# A nanobody interface with an actinomycete HEPN domain protein

The starting design is a 121-residue nanobody (VHH) modelled against a SAV-6107-like HEPN domain-containing protein from Actinomycetes. Its three complementarity-determining regions (CDRs) lie across a group of target helices and the adjoining loop and strand. All structures and outcomes here are computed, with each effect judged from a predicted interface and nothing measured in the laboratory.

Target sequence: MSAAPSHPYPATPSPPLRPRRHVPPSATVMELLDRAQASLLYASQADQVGERYVLAHLAGLRAAAAVLAARTTPARSSRPRSVWEVLPTLAPELTEWAVFFAASARQRAAVERGDRVLPAREADDLVRQAEAFIEVVQDALGVPRTFVRPDYLAPVTPLARHAGR

Starting design: QVQLVESGGGLVQAGGSLRLSCAASGYTGDIFIVGWFRQAPGKEREGVAAMNLGGGSTLYADSVKGRFTISRDKGKNTVYLQMDSLKPEDTATYYCAALFVDEDDWLVFHWGQGTQVTVSS

Computed backbone of the complex, before any changes:
Amino acid sequence: MSAAPSHPYPATPSPPLRPRRHVPPSATVMELLDRAQASLLYASQADQVGERYVLAHLAGLRAAAAVLAARTTPARSSRPRSVWEVLPTLAPELTEWAVFFAASARQRAAVERGDRVLPAREADDLVRQAEAFIEVVQDALGVPRTFVRPDYLAPVTPLARHAGR
Amino acid sequence: QVQLVESGGGLVQAGGSLRLSCAASGYTGDIFIVGWFRQAPGKEREGVAAMNLGGGSTLYADSVKGRFTISRDKGKNTVYLQMDSLKPEDTATYYCAALFVDEDDWLVFHWGQGTQVTVSS
């Protein structure tokens, strides 16, 4: 479901100007996205494979929480629900991502218990997938993505589009 | 841990008004829906009114539209339910609830203890 990135800096005028009133994302949404980016940065810097995996998963979770914060329609049901079951109901275009992170959640639980030793490649893959997911969420919510790296979040390693292997 | 405390319930005659308050303390930054539920004797708990703190959207049960208004105090952790034109059918225990995402990937409510509203005919 992830899309290839578009041109980073389109300088050209686009289709006819539209007098649109874009409602900026709320402070809660932006805070959650900032936390997602922070977790992604910490994951990319983590030397321990298990820690890298857990932090990358948390980055994905915080990005999903931003979608929920932006789009959750108040409902009458009070039952606890998995974020990954709710996400497709609010953002059907993210369904495959929800399936992916639901599986990641099960692996994360095993890693946190100390029951699993993961190959580094699996943690590195989750970092790349979380980065891609954050970008897809930013697009879905209308948040600029190319400059979501304030000085205090600057990565030690490149986190732009993908880490590349 | 989040704690929610309701106040403002009581006894009122039909046609009257009440304003419920829900004060939150100790909450995380992840709460993004706050709402009011009610439960009448012998009935299931039902949603009454809710507000998305992120986008500001609201939802009301059909039975209360035009009579109840949910609002929040900007800069405080307090949400209100203004209840006008009260009917005996509105008699219930009213609960404040806050929705958040926990660290185990769950979407959960924290609940207050409830406040009683009784509308006499």

Residues are numbered sequentially along each chain, without an antibody scheme. In CDR1, Asp30 forms a salt bridge with target Arg35, and Phe32 rests on target Leu68 and Ala69. CDR2 follows the target from Ala69 to Ala75, where a helix gives way to a loop. CDR3 places Asp105 among target His57, Trp84 and Arg108, and runs Trp106 and Leu107 along the short target strand.

Each candidate mutates the working design, meaning the best binder so far, and is compared with it.

## CDR2 at the helix end

The first candidate carries p.Gly55Asn, at a glycine that only grazes target Ala69. Predicted recognition of the target is better, and the mutation is carried forward. Asn55 lies against target Ala70 and hydrogen-bonds to the backbone of target Ala70 and Thr72. Helix ends expose backbone groups, and the amide probably supplies partners that glycine cannot.

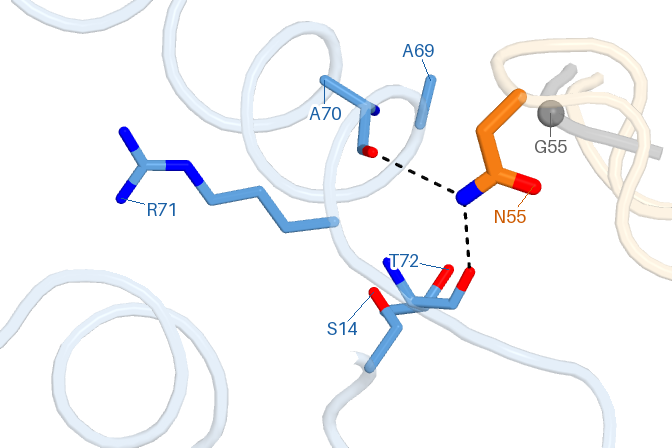
Binder p.Gly55Asn beside target Ala69, Ala70 and Thr72, with the old side chain gray, the new one orange and target residues blue. In every panel, a dashed line is a polar contact in that particular model; the discussion ignores those that don't recur across predictions.

## CDR1 and the CDR3 flank

The next candidate combines p.Asp30Glu and p.Ile33Trp. In the working design, Asp30 pairs with target Arg35 and Arg62, while Ile33 brushes target Thr72. The modelled association is strongly disfavored. Glu30 keeps only the Arg35 bridge and meets target Leu32, and Trp33 reaches target Pro74 and the Thr72 backbone. The pose shifts, however, and binder Asn52 and Asn55 lose hydrogen bonds to the target backbone. The bulky indole may displace CDR2, although neither mutation is isolated.

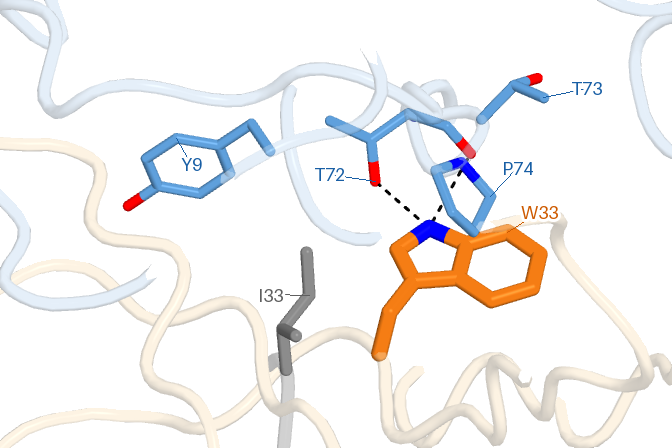
Binder p.Ile33Trp near target Thr72, Thr73 and Pro74.

The mutations p.Thr28Ile and p.Phe109Gly alter residues with no steady target contact in the working design. Against that design, the pair likely loses on binding. Ile28 skims target Arg35, Gly109 skims target His7 and Tyr9, and binder Val101 gains contact with target Ala65. These contacts do not explain the loss.

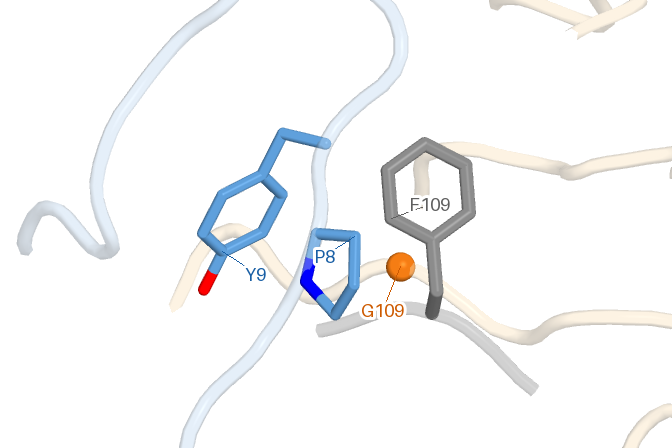
Binder p.Phe109Gly with target Pro8 and Tyr9.

## CDR2 around target Pro74

The mutation p.Asn52Gln lengthens an amide that bonds to the backbone of target Ala69 and Thr72 and touches target Pro74. Taken on its own, it is predicted to disfavor binding strongly. Yet Gln52 keeps these interactions and adds others, including a bond to the target Leu68 backbone, so the contacts offer no explanation. The longer chain may be strained in a space that suits asparagine.

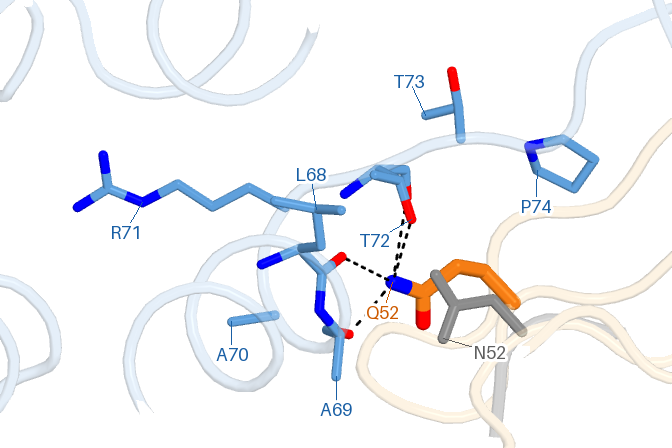
Binder p.Asn52Gln along target Leu68 to Pro74.

With p.Leu59Gly, the binder gives up a side chain resting on target Pro74 and Ala75. The variant is predicted to perform about on par with the working design, which stays unchanged. Gly59 scarcely reaches Pro74 and binder Asp30 loses its bridge to target Arg35, while binder Phe37 and Phe109 settle against target Ser78. The leucine may contribute little, or these changes may cancel.

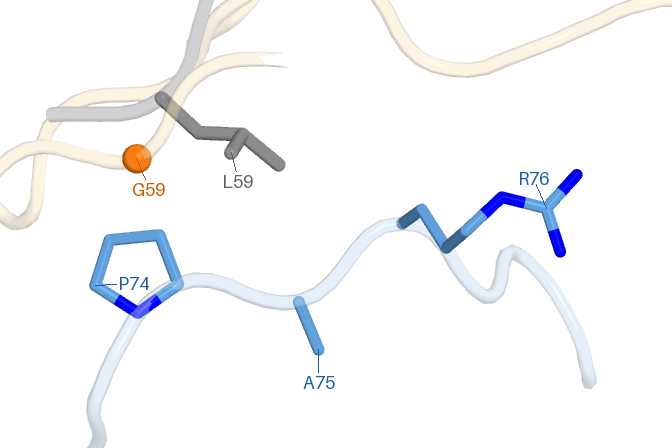
Binder p.Leu59Gly beside target Pro74, Ala75 and Arg76.

## The target's helical arginines

The mutation p.Asp30Arg reverses the charge facing target Arg35 and Arg62. This binder is expected to hold the target far more loosely. No reliable pose emerges, but repulsion between the new arginine and the target's own is a plausible cause.

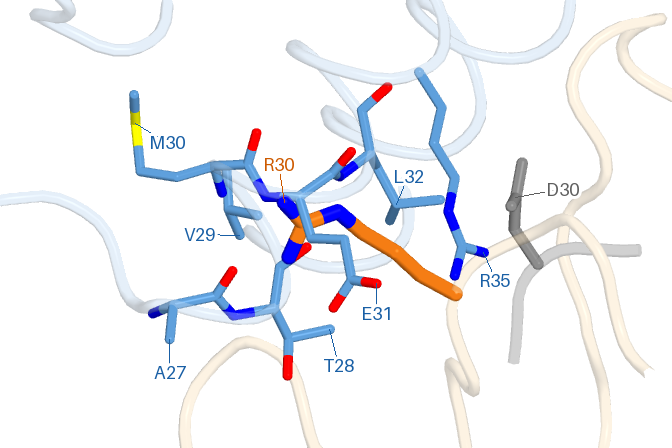
Binder p.Asp30Arg, laid onto the earlier design's pose, near target Glu31, Leu32 and Arg35.

In CDR3, p.Asp105Trp replaces an aspartate that hydrogen-bonds to target His57 and Trp84 and forms a salt bridge with target Arg108. It also touches target Leu61 and pairs its backbone with that of target Val83. Predicted recognition is far poorer, and the variant cannot be placed with confidence. A large neutral indole presumably cannot stand in for a compact carboxylate among these polar partners.

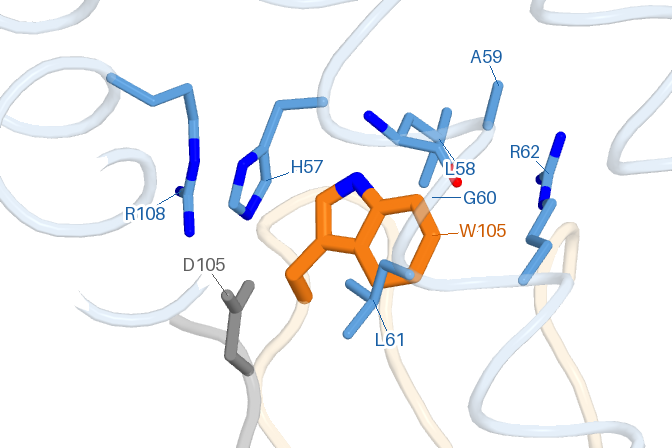
Binder p.Asp105Trp, laid onto the earlier design's pose, near target His57, Leu61 and Arg108.

## The hydrophobic patch beside the strand

Binder Leu107, changed by p.Leu107Lys, nestles against target Leu68, Val83 and Val86 and pairs its backbone with target Arg81. The computed association is strongly disfavored relative to the working design. Lys107 lies against target Pro80 instead, the pose shifts, and binder Asp105 loses interactions with target His57, Leu61 and Val83. The cost of burying a charge probably drives lysine off the patch and unsettles the loop.

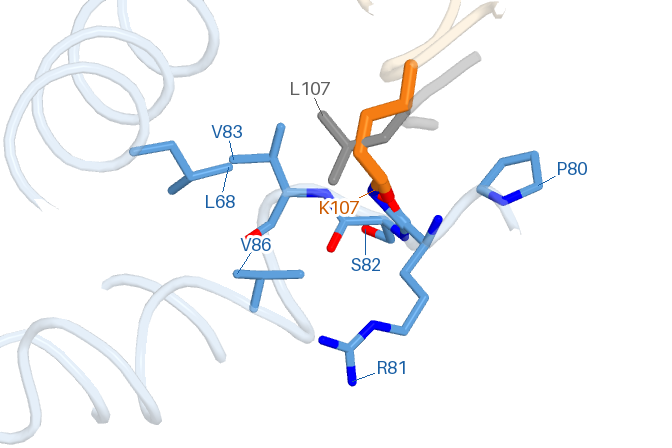
Binder p.Leu107Lys with target Leu68, Pro80, Val83 and Val86.

The mutation p.Leu107Phe offers the same patch an aromatic ring. Against the working design, it likely loses heavily on binding. Phe107 retains target Leu68, Val86 and the Arg81 backbone bond but exchanges target Val83 for Thr72. The pose again shifts, and binder Asn55 loses its bond to Thr72. Hydrophobicity alone seems insufficient, since size and shape also appear to matter.

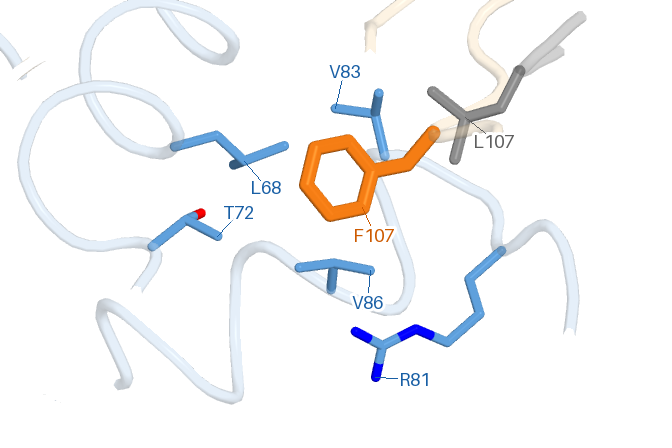
Binder p.Leu107Phe with target Leu68, Thr72, Val83 and Val86.

## CDR2 along the target loop

The mutation p.Ser57Arg replaces a serine in faint contact with target Thr72, Thr73 and Pro74. On its own, it appears to favor binding in the model, and it joins the working design. Arg57 bonds to the target Arg71 backbone and lies along target Thr73, hydrogen-bonding there too. Binder Phe37 and Phe109 also gain contact with target Ser78. Arginine's length probably brings its donors to acceptors beyond serine's reach.

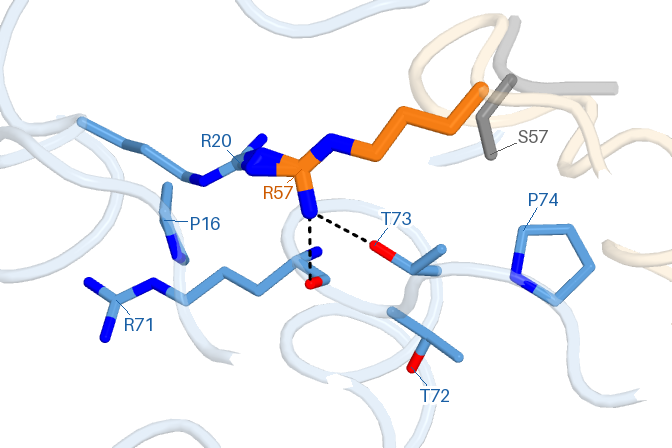
Binder p.Ser57Arg beside target Arg71 to Pro74.

## The surface from target Ser26 to Arg35

Another candidate pairs p.Tyr27Val with p.Leu53Tyr. Tyr27 hydrogen-bonds to target Arg35 and Arg62 and leans on the former, whereas Leu53 only brushes target Ser26 and Thr28. The variant is predicted to perform far worse, and it has no dependable pose. Loss of the tyrosine's bonds or crowding at position 53 could be responsible.

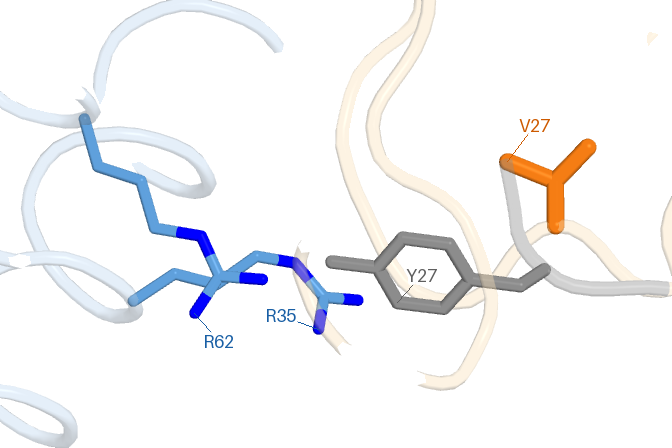
Binder p.Tyr27Val, laid onto the earlier design's pose, with target Arg35 and Arg62.

The mutations p.Gly54Ser and p.Phe100Lys also come together. Gly54 bonds through its backbone to target Ser26, and Phe100 has no consistent target partner. This binder is expected to hold the target more tightly, and both mutations are kept. Ser54 hydrogen-bonds to Ser26, while Lys100 still lacks a steady contact. Binder Tyr27, Ile31 and Ile33 gain interactions with target Glu31, Thr28 and Pro74, respectively, although others lapse, including binder Asp30's bridge to target Arg62 and binder Arg57's bond to target Thr73. Better seating of CDR1 may underlie the gain, but neither mutation can be credited alone.

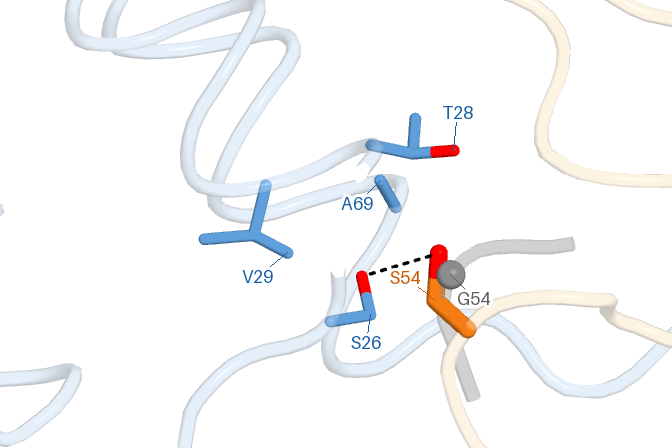
Binder p.Gly54Ser near target Ser26, Thr28, Val29 and Ala69.

In CDR1, p.Gly29Ser and p.Asp30Lys alter a glycine grazing target Thr28 and Glu31 and the aspartate paired with target Arg35. Predicted recognition is far poorer. Ser29 touches Glu31 and bonds to Arg35, but Lys30 sits near the like charge of target Arg62, and binder Tyr27 and Ile31 lose their hydrogen bonds to the target. Charge reversal is the likelier cause, given p.Asp30Arg, though the serine may contribute.

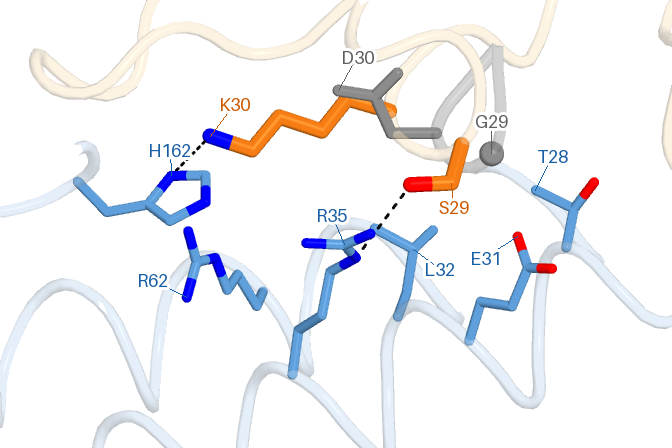
Binder p.Gly29Ser and p.Asp30Lys with target Glu31, Arg35 and Arg62.

## CDR3 and CDR2 from the helices to the loop

The mutation p.Asp105Tyr replaces the carboxylate held by target His57, Trp84 and Arg108. The modelled association is strongly disfavored. Tyr105 keeps the backbone bond to target Val83 and rests on target Leu61, Trp84 and Ala105, but the side-chain hydrogen bonds and salt bridge disappear. Binder Glu103 also loses target Leu58 and Arg62. Aromatic packing apparently cannot repay the lost polar network.

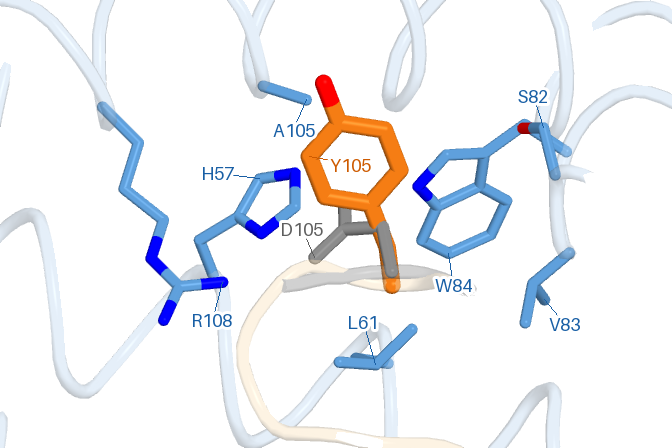
Binder p.Asp105Tyr among target His57, Leu61, Trp84 and Arg108.

In CDR2, p.Asn55Phe replaces the amide bonded to the backbone of target Ala70 and Thr72. It likely loses on binding by a wide margin. Phe55 contacts target Val23 and Ala70 without those bonds, and binder Tyr27 and Ile31 lose theirs as well. Since asparagine outperforms both glycine and phenylalanine, this position seems to reward hydrogen bonding more than bulk.

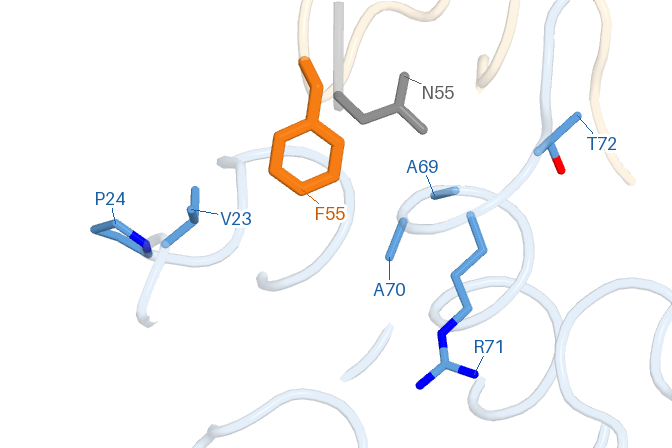
Binder p.Asn55Phe near target Val23, Ala70 and Thr72.

The mutation p.Phe109Arg changes a ring that now rests on target Ser78. Taken alone, it is predicted to disfavor binding strongly. Arg109 keeps that contact and adds a hydrogen bond, but binder Phe37 leaves Ser78, CDR1 loses bonds to target Thr28 and Arg35, and binder Asp104 approaches the like charge of target Glu112. As the glycine-bearing candidate also fares worse, Phe109 may support the binder's own conformation.

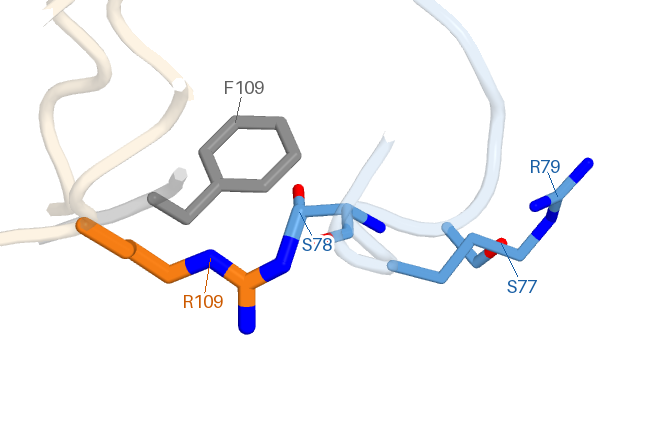
Binder p.Phe109Arg beside target Ser77, Ser78 and Arg79.

A further candidate joins p.Phe32Trp, at the ring on target Leu68 and Ala69, with p.Asp105Tyr, at the aspartate bound to target His57, Trp84 and Arg108. It is predicted to perform far worse than the working design. Trp32 extends to target Leu32 and Ala65, while Tyr105 lies against target Leu61 and Arg108 without polar bonds. Losing the aspartate could suffice to explain this, so the effect of Trp32 remains unresolved.

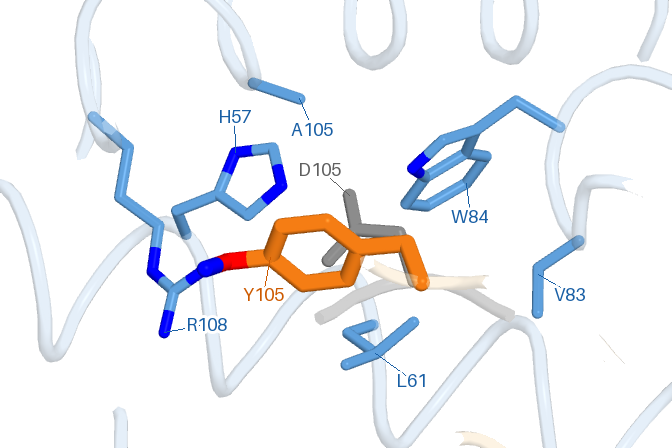
Binder p.Asp105Tyr with target His57, Leu61, Trp84 and Arg108.

## The interface as a whole

The best design carries p.Gly54Ser, p.Gly55Asn, p.Ser57Arg and p.Phe100Lys. Its interface is modelled with confidence, and its predicted binding is far better than that of the starting design.

Final design: QVQLVESGGGLVQAGGSLRLSCAASGYTGDIFIVGWFRQAPGKEREGVAAMNLSNGRTLYADSVKGRFTISRDKGKNTVYLQMDSLKPEDTATYYCAALKVDEDDWLVFHWGQGTQVTVSS

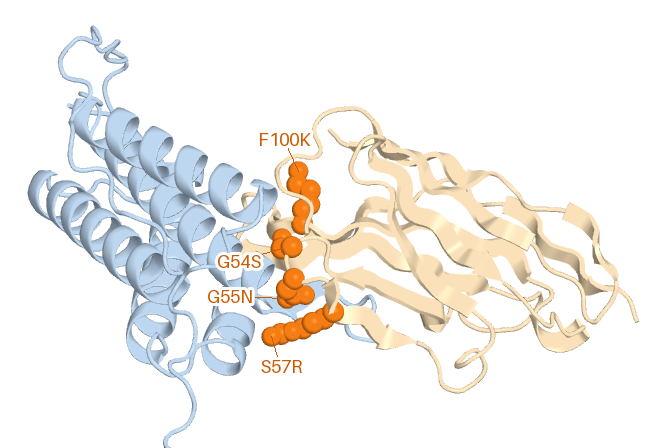
The final complex, with the target pale blue, the binder pale orange and side chains that differ from the start as orange spheres.

The predictions favor a binder that meets the target's arginines with compact acids, Asp30 at target Arg35 and Asp105 among target His57, Trp84 and Arg108, and fits Leu107 to the hydrophobic patch around target Leu68 and Val86. In CDR2 they favor hydrogen-bond donors of suitable length for the exposed target backbone from Ala69 to Thr72: asparagine at binder positions 52 and 55, and arginine at 57. Binder Ser54 and Lys100 are supported only as a pair. Phe109 and, less certainly, Tyr27 appear worth retaining, while Leu59 seems dispensable.

The changes predicted to be best avoided are positive charge at binder positions 30, 107 and 109, aromatic rings at 55, 105 and 107, and a longer amide at 52. Added contacts alone do not signal better predicted binding, particularly when the pose shifts and existing hydrogen bonds are lost.